# Side-chain preferences of a nanobody modelled against VNG_0879C

The target was the UPF0212 protein VNG_0879C from Halobacterium salinarum. The modelled binding site lay mainly on its strands and neighbouring loops, where aliphatic side chains sat among charged ones.

Target sequence, possibly a single domain of the protein: MSNYVVAMEAAWLVRDVENSDDAIGVAVSEAGKRLNDQDLDYVEVEAGVTGCPACGEGLDAAFLAANTALVGLVLELTVFNADSDEHAQRIAKSEVGGALRDVPLEVIDVIEDGDAPAEEA

Starting nanobody sequence: QVQLVESGGGLVQAGGSLRLSCAASGFTFSTYIVNWFRRAPGKEREFVAAIYVSEGVPFYTDSVQGRFTISRDHAKNTVSLQMNSLRPEDTAVYYCAASPGLFPELFGYWGQGTRVTVSA

In silico complex, binder last:
Amino acid sequence: MSNYVVAMEAAWLVRDVENSDDAIGVAVSEAGKRLNDQDLDYVEVEAGVTGCPACGEGLDAAFLAANTALVGLVLELTVFNADSDEHAQRIAKSEVGGALRDVPLEVIDVIEDGDAPAEEA
Amino acid sequence: QVQLVESGGGLVQAGGSLRLSCAASGFTFSTYIVNWFRRAPGKEREFVAAIYVSEGVPFYTDSVQGRFTISRDHAKNTVSLQMNSLRPEDTAVYYCAASPGLFPELFGYWGQGTRVTVSA
Repeated sequence: MSNYVVAMEAAWLVRDVENSDDAIGVAVSEAGKRLNDQDLDYVEVEAGVTGCPACGEGLDAAFLAANTALVGLVLELTVFNADSDEHAQRIAKSEVGGALRDVPLEVIDVIEDGDAPAEEA
Repeated sequence: QVQLVESGGGLVQAGGSLRLSCAASGFTFSTYIVNWFRRAPGKEREFVAAIYVSEGVPFYTDSVQGRFTISRDHAKNTVSLQMNSLRPEDTAVYYCAASPGLFPELFGYWGQGTRVTVSA
């Protein structure tokens, strides 16, 4: 058994906003509150950048139309004592998906917890 | 087991209407974003419309705003695209795509496409 860091993308709908920066702030706040209400405050929430620090690539953004936006959020948690990365993904998606019912949610990365991940492995 | 099937394409004269449908089997749309894309001959695929299915909130590209309507039917597990006031420039193969994220090309399911031809 190992510990795994699991990252997920949630597609968050935000109403009554005029720009992407406000939509991102609202989405992060709403997601954080909903996770906290479900005793998942250890899940980290950040706006739409899932990047390799060395390469700087990330997922941006809000798809804004009129006063409604879709915001990509990255949710990150550690799953303890999983049998595999596949098992860790199932646990993470079950717990977070339960708290975020009806929100589109997808696993985007899984890293075995230990020394820094190998860039080439 | 997982399939998206588009239907409703065909030949129509300019100013006419068509209704495209996208039916899912093997999963439900309820926690997905469903998109319509189109590809005209010799051109790159372009975004047409999307719907955040759980809330029924639509998004459109500028060129179809006011003419096209995307909608959902939870009971039938389908998403539809009503296309009114059609123009020859709307001629394309239309694709339905479903994704749990904003970028259906990376993690989404795609249909095979349905052809729409708008004659002058």

All structures and effects on binding were computed, and none was measured. Residues are numbered sequentially along each chain, without an antibody numbering scheme.

In the starting design, the binder's CDR2 loop covered target Leu13 and Leu70, CDR1 touched target Asp102, and CDR3 reached from target Ala11 to the strand carrying Glu106 and Ile108. At each step, a script made a substitution in the current lead, the best design so far, and the variant was compared with that lead.

## 1. F107H

F107H in CDR3 left the ranking about the same, and the starting design remained the lead. Histidine rested against target Glu106 and Ile108 as phenylalanine had, suggesting that either ring could serve. Elsewhere, binder Ile33 gained contact with target Leu70 and binder Leu102 with target Val71, while binder Tyr52 and Pro100 lost their hydrogen bonds to the target backbone.

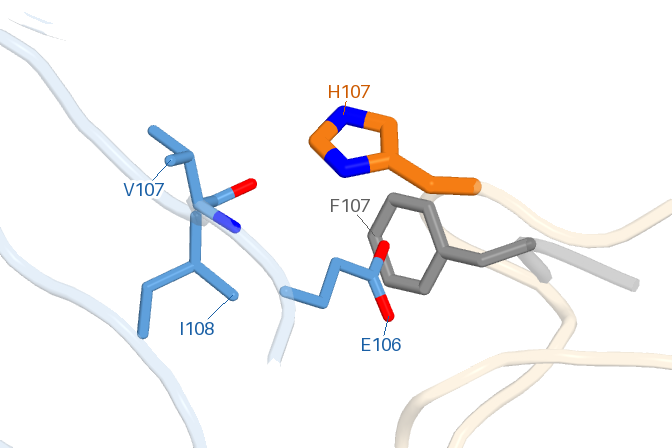
F107H is shown beside target Glu106, Val107 and Ile108, with the old side chain gray, the new one orange and target residues blue. In every panel, a dashed line is a polar contact in that particular model; a bond that most other predictions lack is treated as absent in the text.

## 2. S54R

S54R in CDR2 was predicted to be neutral and was not kept. Like serine, arginine touched target Asp102 and hydrogen-bonded to its backbone, and the added charge produced no salt bridge. The binder shifted, picking up contacts with target Ala62, Phe63 and Leu70 but losing hydrogen bonds to the backbone of target Ala11 and Leu105. These changes may have offset each other.

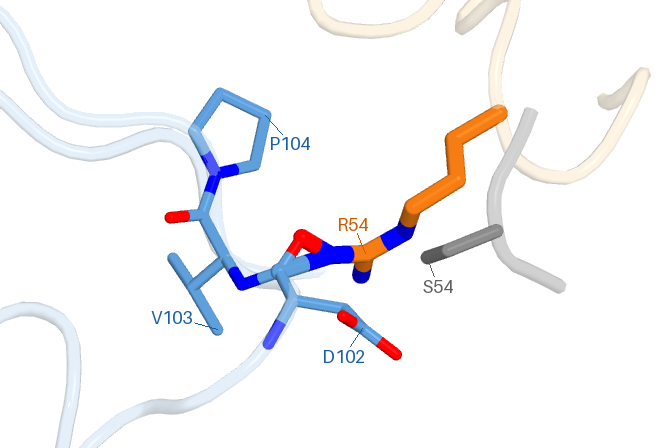
S54R is shown with target Asp102, Val103 and Pro104.

## 3. E55Y

E55Y in CDR2 was predicted to destabilize the complex and was dropped. Binder Glu55 had lain against target Leu13 and formed a salt bridge with target Arg15. The variant could not be placed reliably, so its contacts were unknown. Tyrosine is bulkier and uncharged, making loss of the charge pair a plausible cause.

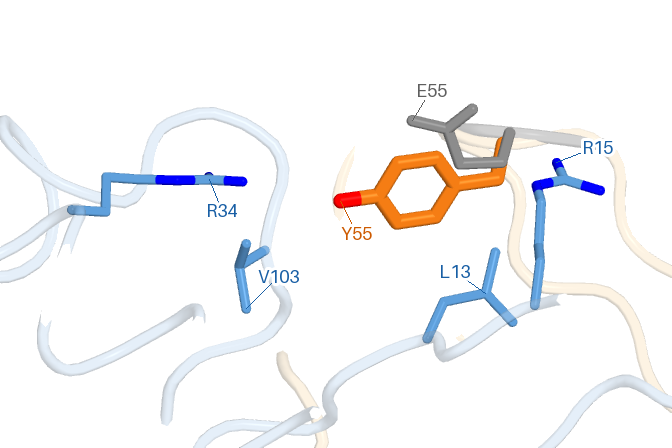
E55Y is overlaid on the lead's pose near target Leu13, Arg15, Arg34 and Val103.

## 4. V57E

V57E, also in CDR2, ranked worse than the current lead. Valine had made a nonpolar contact with target Leu13, whereas the glutamate variant had no dependable binding geometry. A carboxylate is costly to strip of water and probably suited the leucine surface poorly, even with target Arg15 nearby.

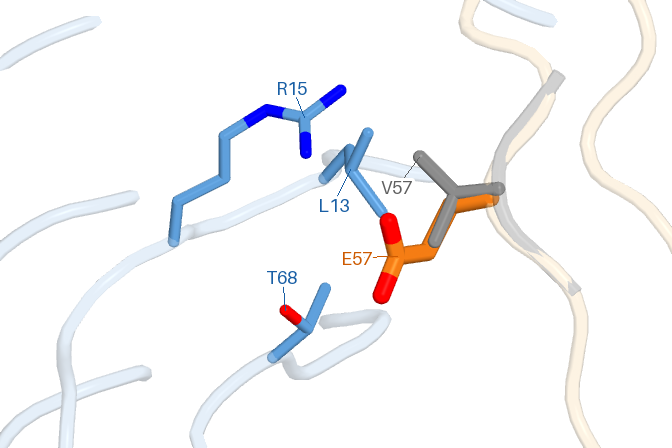
V57E is superimposed on the lead's pose beside target Leu13, Arg15 and Thr68.

## 5. L102N

L102N in CDR3 gave a predicted loss and was set aside. Binder Leu102 had nestled against target Ala11 and Leu70, and with asparagine the binder's placement became uncertain. A smaller, polar amide was presumably a poor replacement for leucine on this hydrophobic patch.

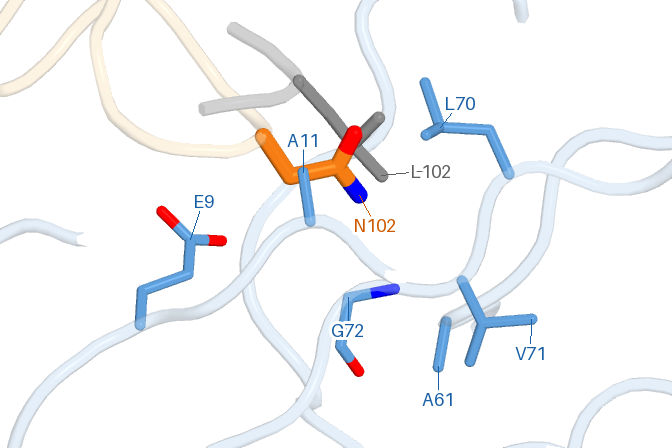
L102N is shown among target Glu9, Ala11, Leu70, Val71 and Gly72.

## 6. Y52R

Y52R in CDR2 was expected to reduce affinity, so tyrosine stayed. Its ring had contacted target Leu13, Leu70 and Pro104, and its hydroxyl had bonded to the backbone of target Ala11. No trustworthy pose emerged for the variant. Arginine can donate hydrogen bonds, but its flexible, charged chain probably could not replace a ring in these nonpolar surroundings.

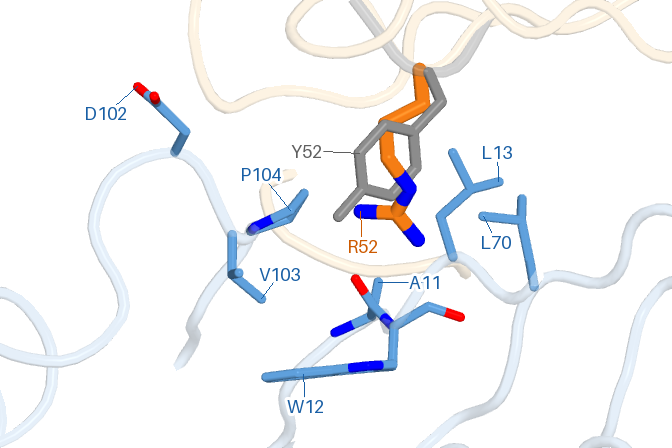
Y52R is overlaid on the lead's pose among target Ala11, Leu13, Leu70 and Pro104.

## 7. F59H

With F59H in CDR2, the design ranked worse and the lead was unchanged. Binder Phe59 had leaned on target Leu70, while the histidine variant's contacts could not be assigned. The smaller, more polar imidazole may have covered that leucine less effectively.

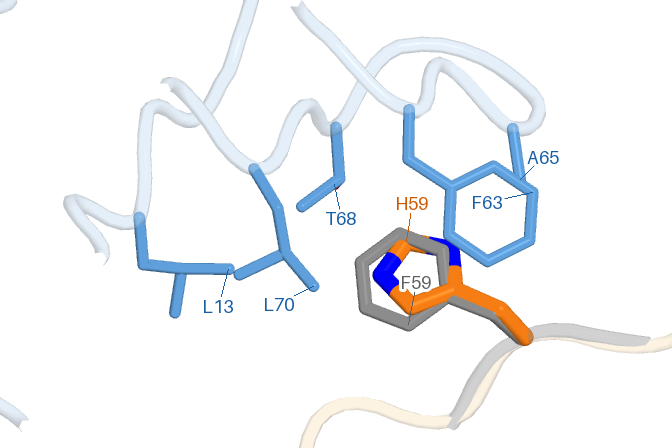
F59H is placed on the lead's pose near target Phe63, Ala65, Thr68 and Leu70.

## 8. E55D

E55D in CDR2 brought a predicted loss and was not retained. The model gave no reliable arrangement to compare with glutamate's contacts to target Leu13 and Arg15. Aspartate keeps the charge but is a methylene shorter. Together with step 3, this suggested that the position needed both negative charge and sufficient reach.

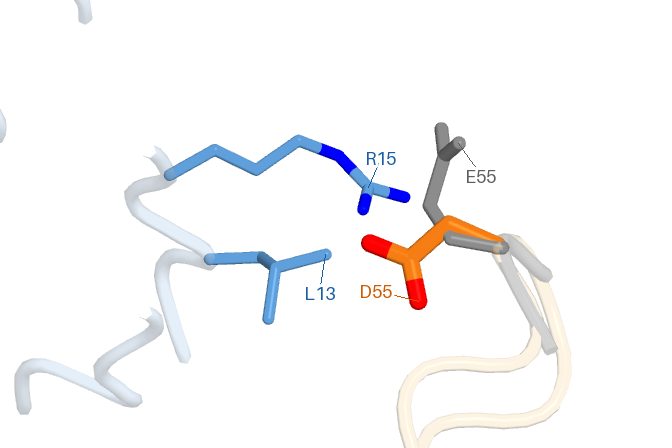
E55D is superimposed on the lead's pose beside target Leu13 and Arg15.

## 9. T31L

T31L in CDR1 was predicted to stabilize the complex, and the variant became the current lead. Both threonine and leucine touched target Asp102. Elsewhere, binder Ile33, Val57 and Pro100 gained contacts with target Leu70, Thr68 and Pro104, respectively, although Pro100 lost its backbone hydrogen bond to target Leu105. The local contact did not explain the gain, which may have reflected closer seating of the wider interface.

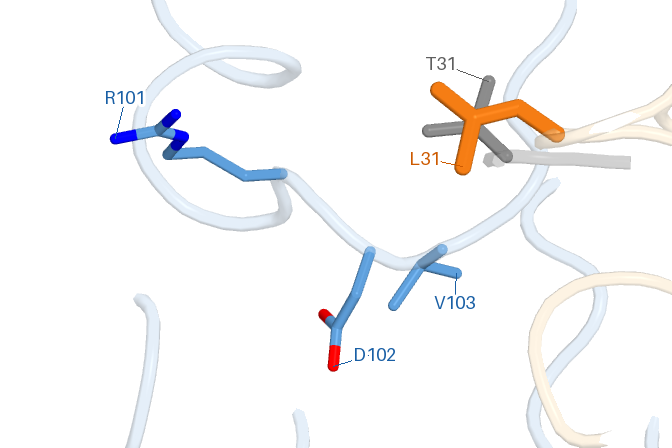
T31L is shown with target Arg101, Asp102 and Val103.

## 10. L31W

L31W at the same CDR1 position ranked far worse, and leucine was kept. Where Leu31 had lain against target Asp102, tryptophan left the complex without a credible pose. The indole may have been too large to fit beside this target loop, consistent with a preference for a medium-sized side chain.

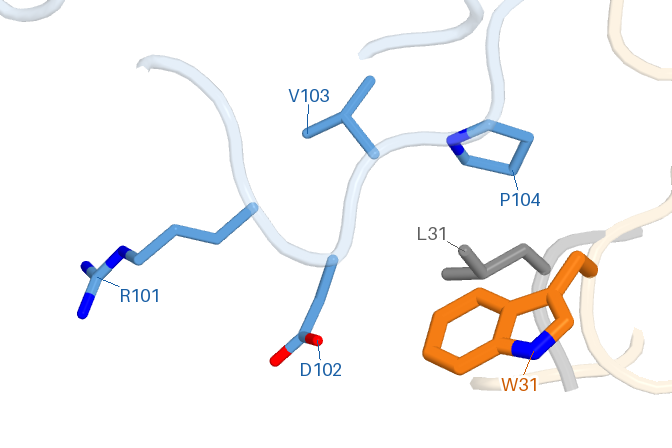
L31W is shown beside target Arg101, Asp102, Val103 and Pro104.

## 11. L102W

L102W in CDR3 was expected to reduce affinity and was discarded. In the current lead, binder Leu102 touched target Ala11, Leu70, Val71 and Gly72, and its backbone hydrogen-bonded to target Glu9. Tryptophan kept Leu70 and Gly72 and lay against target Glu9 and Phe63, but gave up Ala11, Val71 and the hydrogen bond. Its bulk apparently prevented it from sitting as leucine had.

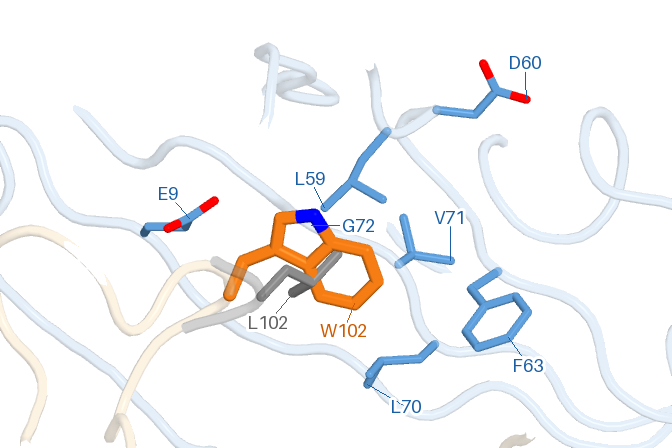
L102W is shown among target Glu9, Phe63, Leu70, Val71 and Gly72.

## 12. F107H

F107H in CDR3, now combined with Leu31, again ranked about level with the lead and was not adopted. Histidine kept the contact with target Glu106 but no longer reached target Ile108, and binder Leu102 lost its backbone bond to target Glu9. The position thus appeared to tolerate either ring in both backgrounds.

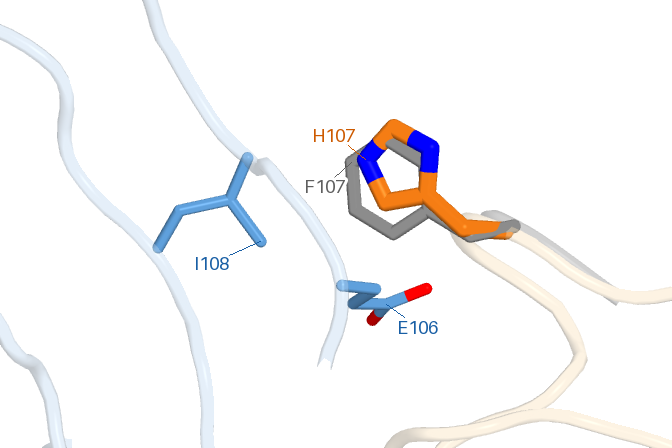
F107H is shown next to target Glu106 and Ile108.

## 13. P100Q

P100Q in CDR3 yielded a predicted gain and joined T31L in the current lead. Glutamine preserved proline's contacts with target Pro104, Leu105 and Glu106 and added a hydrogen bond to Lys93 on a target helix. The backbones of binder Gln100 and Gly101 also formed hydrogen bonds to target Glu106. The benefit may have come both from the polar side chain and from removing proline, which restricts the backbone and lacks an amide hydrogen.

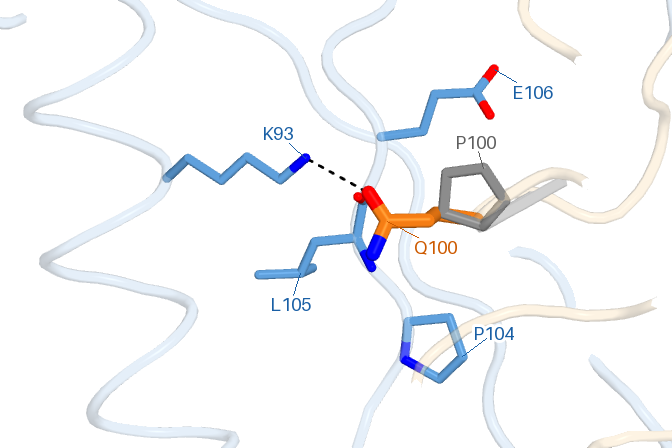
P100Q is shown with target Lys93, Pro104, Leu105 and Glu106.

## 14. F103R

F103R in CDR3 was expected to enhance affinity and was carried forward. Phenylalanine had touched target Gly51 and Leu59, whereas arginine formed a salt bridge with target Glu9. Binder Gln100 also gained a main-chain hydrogen bond with target Leu105. These polar interactions seemed to outweigh the lost aromatic packing.

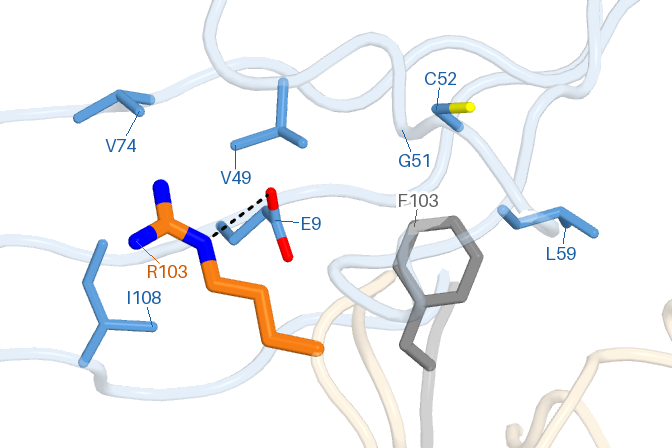
F103R is shown among target Glu9, Val49, Gly51, Leu59 and Val74.

## 15. L102R

L102R in CDR3 ranked worse than the current lead and was dropped. Arginine retained leucine's contacts with target Glu9, Leu70 and Gly72, including the backbone bond to Glu9. It added contact with target Val71, a salt bridge to Glu9 and hydrogen bonds to the backbone of target Ala61 and Leu70. These additions did not account for the loss. Burying a charge, or competing with binder Arg103 for Glu9, may have cost more than they returned.

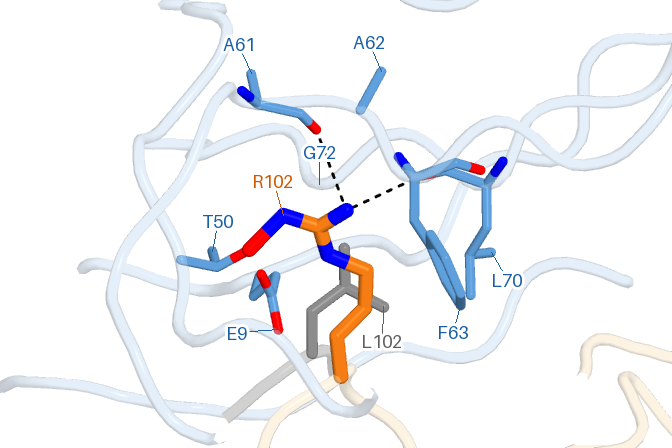
L102R is shown near target Glu9, Ala61, Leu70 and Gly72.

## 16. Q100F

Q100F in CDR3 produced a large predicted loss, so glutamine remained. Phenylalanine still lay along target Pro104, Leu105 and Glu106, but the hydrogen bonds to target Lys93 and the Leu105 backbone disappeared. As in step 13, the comparison suggested that hydrogen bonding mattered here beyond simple surface coverage.

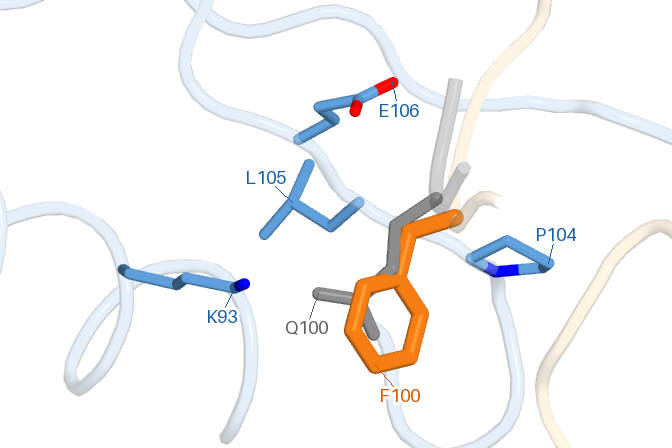
Q100F is shown beside target Lys93, Pro104, Leu105 and Glu106.

## 17. Y52F

Y52F in CDR2 was predicted to destabilize the complex greatly and was not kept. The ring still contacted target Ala11, Leu13, Leu70 and Pro104, but without a hydroxyl it could not bond to the Ala11 backbone. This pointed to an important role for the hydroxyl, perhaps in satisfying a backbone group shielded from water. The bond had also vanished in steps 1 and 2 without penalty, however, so its loss may not be the whole explanation.

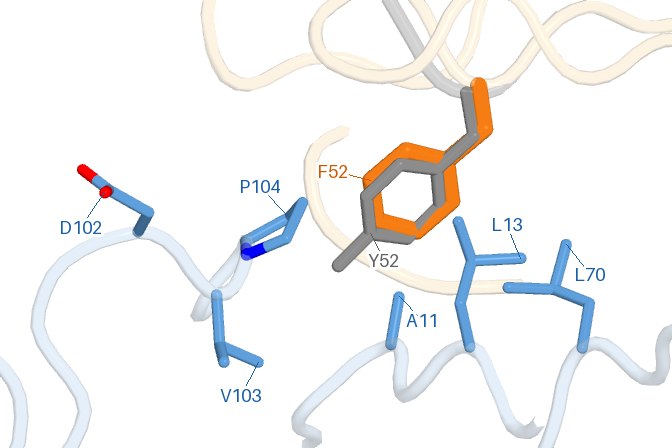
Y52F is shown among target Ala11, Leu13, Leu70 and Pro104.

## 18. L102Y

L102Y in CDR3 ranked far worse, leaving the lead unchanged. Tyrosine kept leucine's contacts, added target Ala61 and Val71, and hydrogen-bonded to the backbone of target Phe63. Binder Phe59 also reached target Thr68. The contacts offered no explanation for the loss, but with asparagine, tryptophan and arginine also disfavored, the position seemed to prefer a moderately sized aliphatic group.

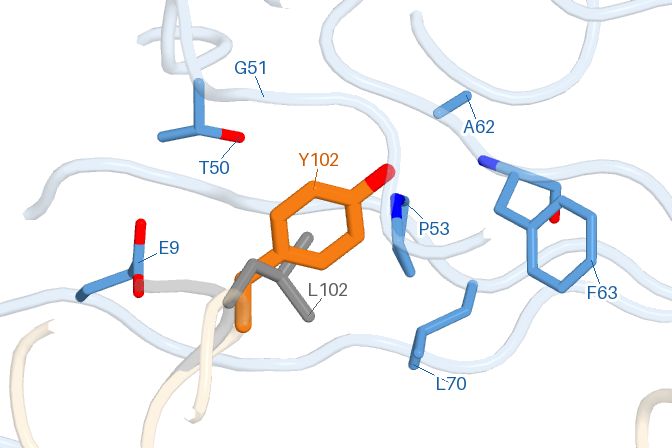
L102Y is shown near target Glu9, Ala62, Phe63 and Leu70.

## The final design

The best design overall was the lead from step 14, T31L/P100Q/F103R. It ranked far better than the starting design, and its interface was predicted with confidence.

Final nanobody sequence: QVQLVESGGGLVQAGGSLRLSCAASGFTFSLYIVNWFRRAPGKEREFVAAIYVSEGVPFYTDSVQGRFTISRDHAKNTVSLQMNSLRPEDTAVYYCAASQGLRPELFGYWGQGTRVTVSA

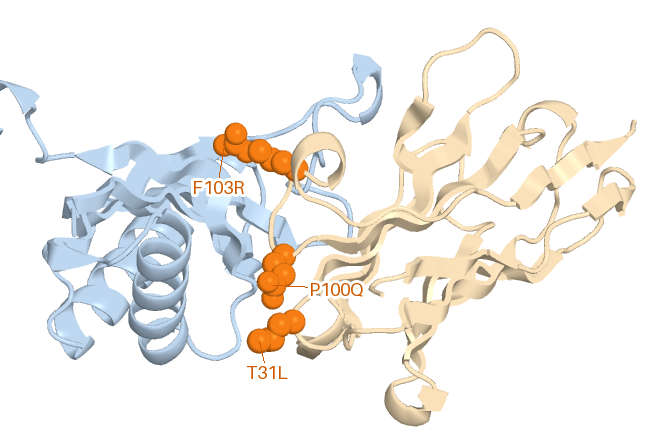
The whole final complex is shown with the target pale blue, the binder pale orange and the T31L/P100Q/F103R side chains as orange spheres.

## What the target wants from a binder

The predictions favored a hydrophobic centre over target Ala11, Leu13 and Leu70. On the binder, this meant tyrosine with its hydroxyl at 52, nonpolar valine at 57, phenylalanine at 59 and leucine at 102. Around that centre, they favored well-matched polar partners: binder Glu55 for target Arg15, binder Arg103 for target Glu9, and binder Gln100 for target Lys93 and the strand at Leu105. Leucine was the best residue tried at binder position 31, while 54 tolerated arginine and 107 tolerated histidine without benefit.

The predictions disfavored the polar or charged replacements tried at 57, 59 and 102, and aromatic bulk at 31, 100 and 102. They also argued against shortening or neutralizing Glu55 and against removing either the ring or the hydroxyl of Tyr52. Additional contacts alone did not ensure a predicted gain, as position 102 showed most clearly.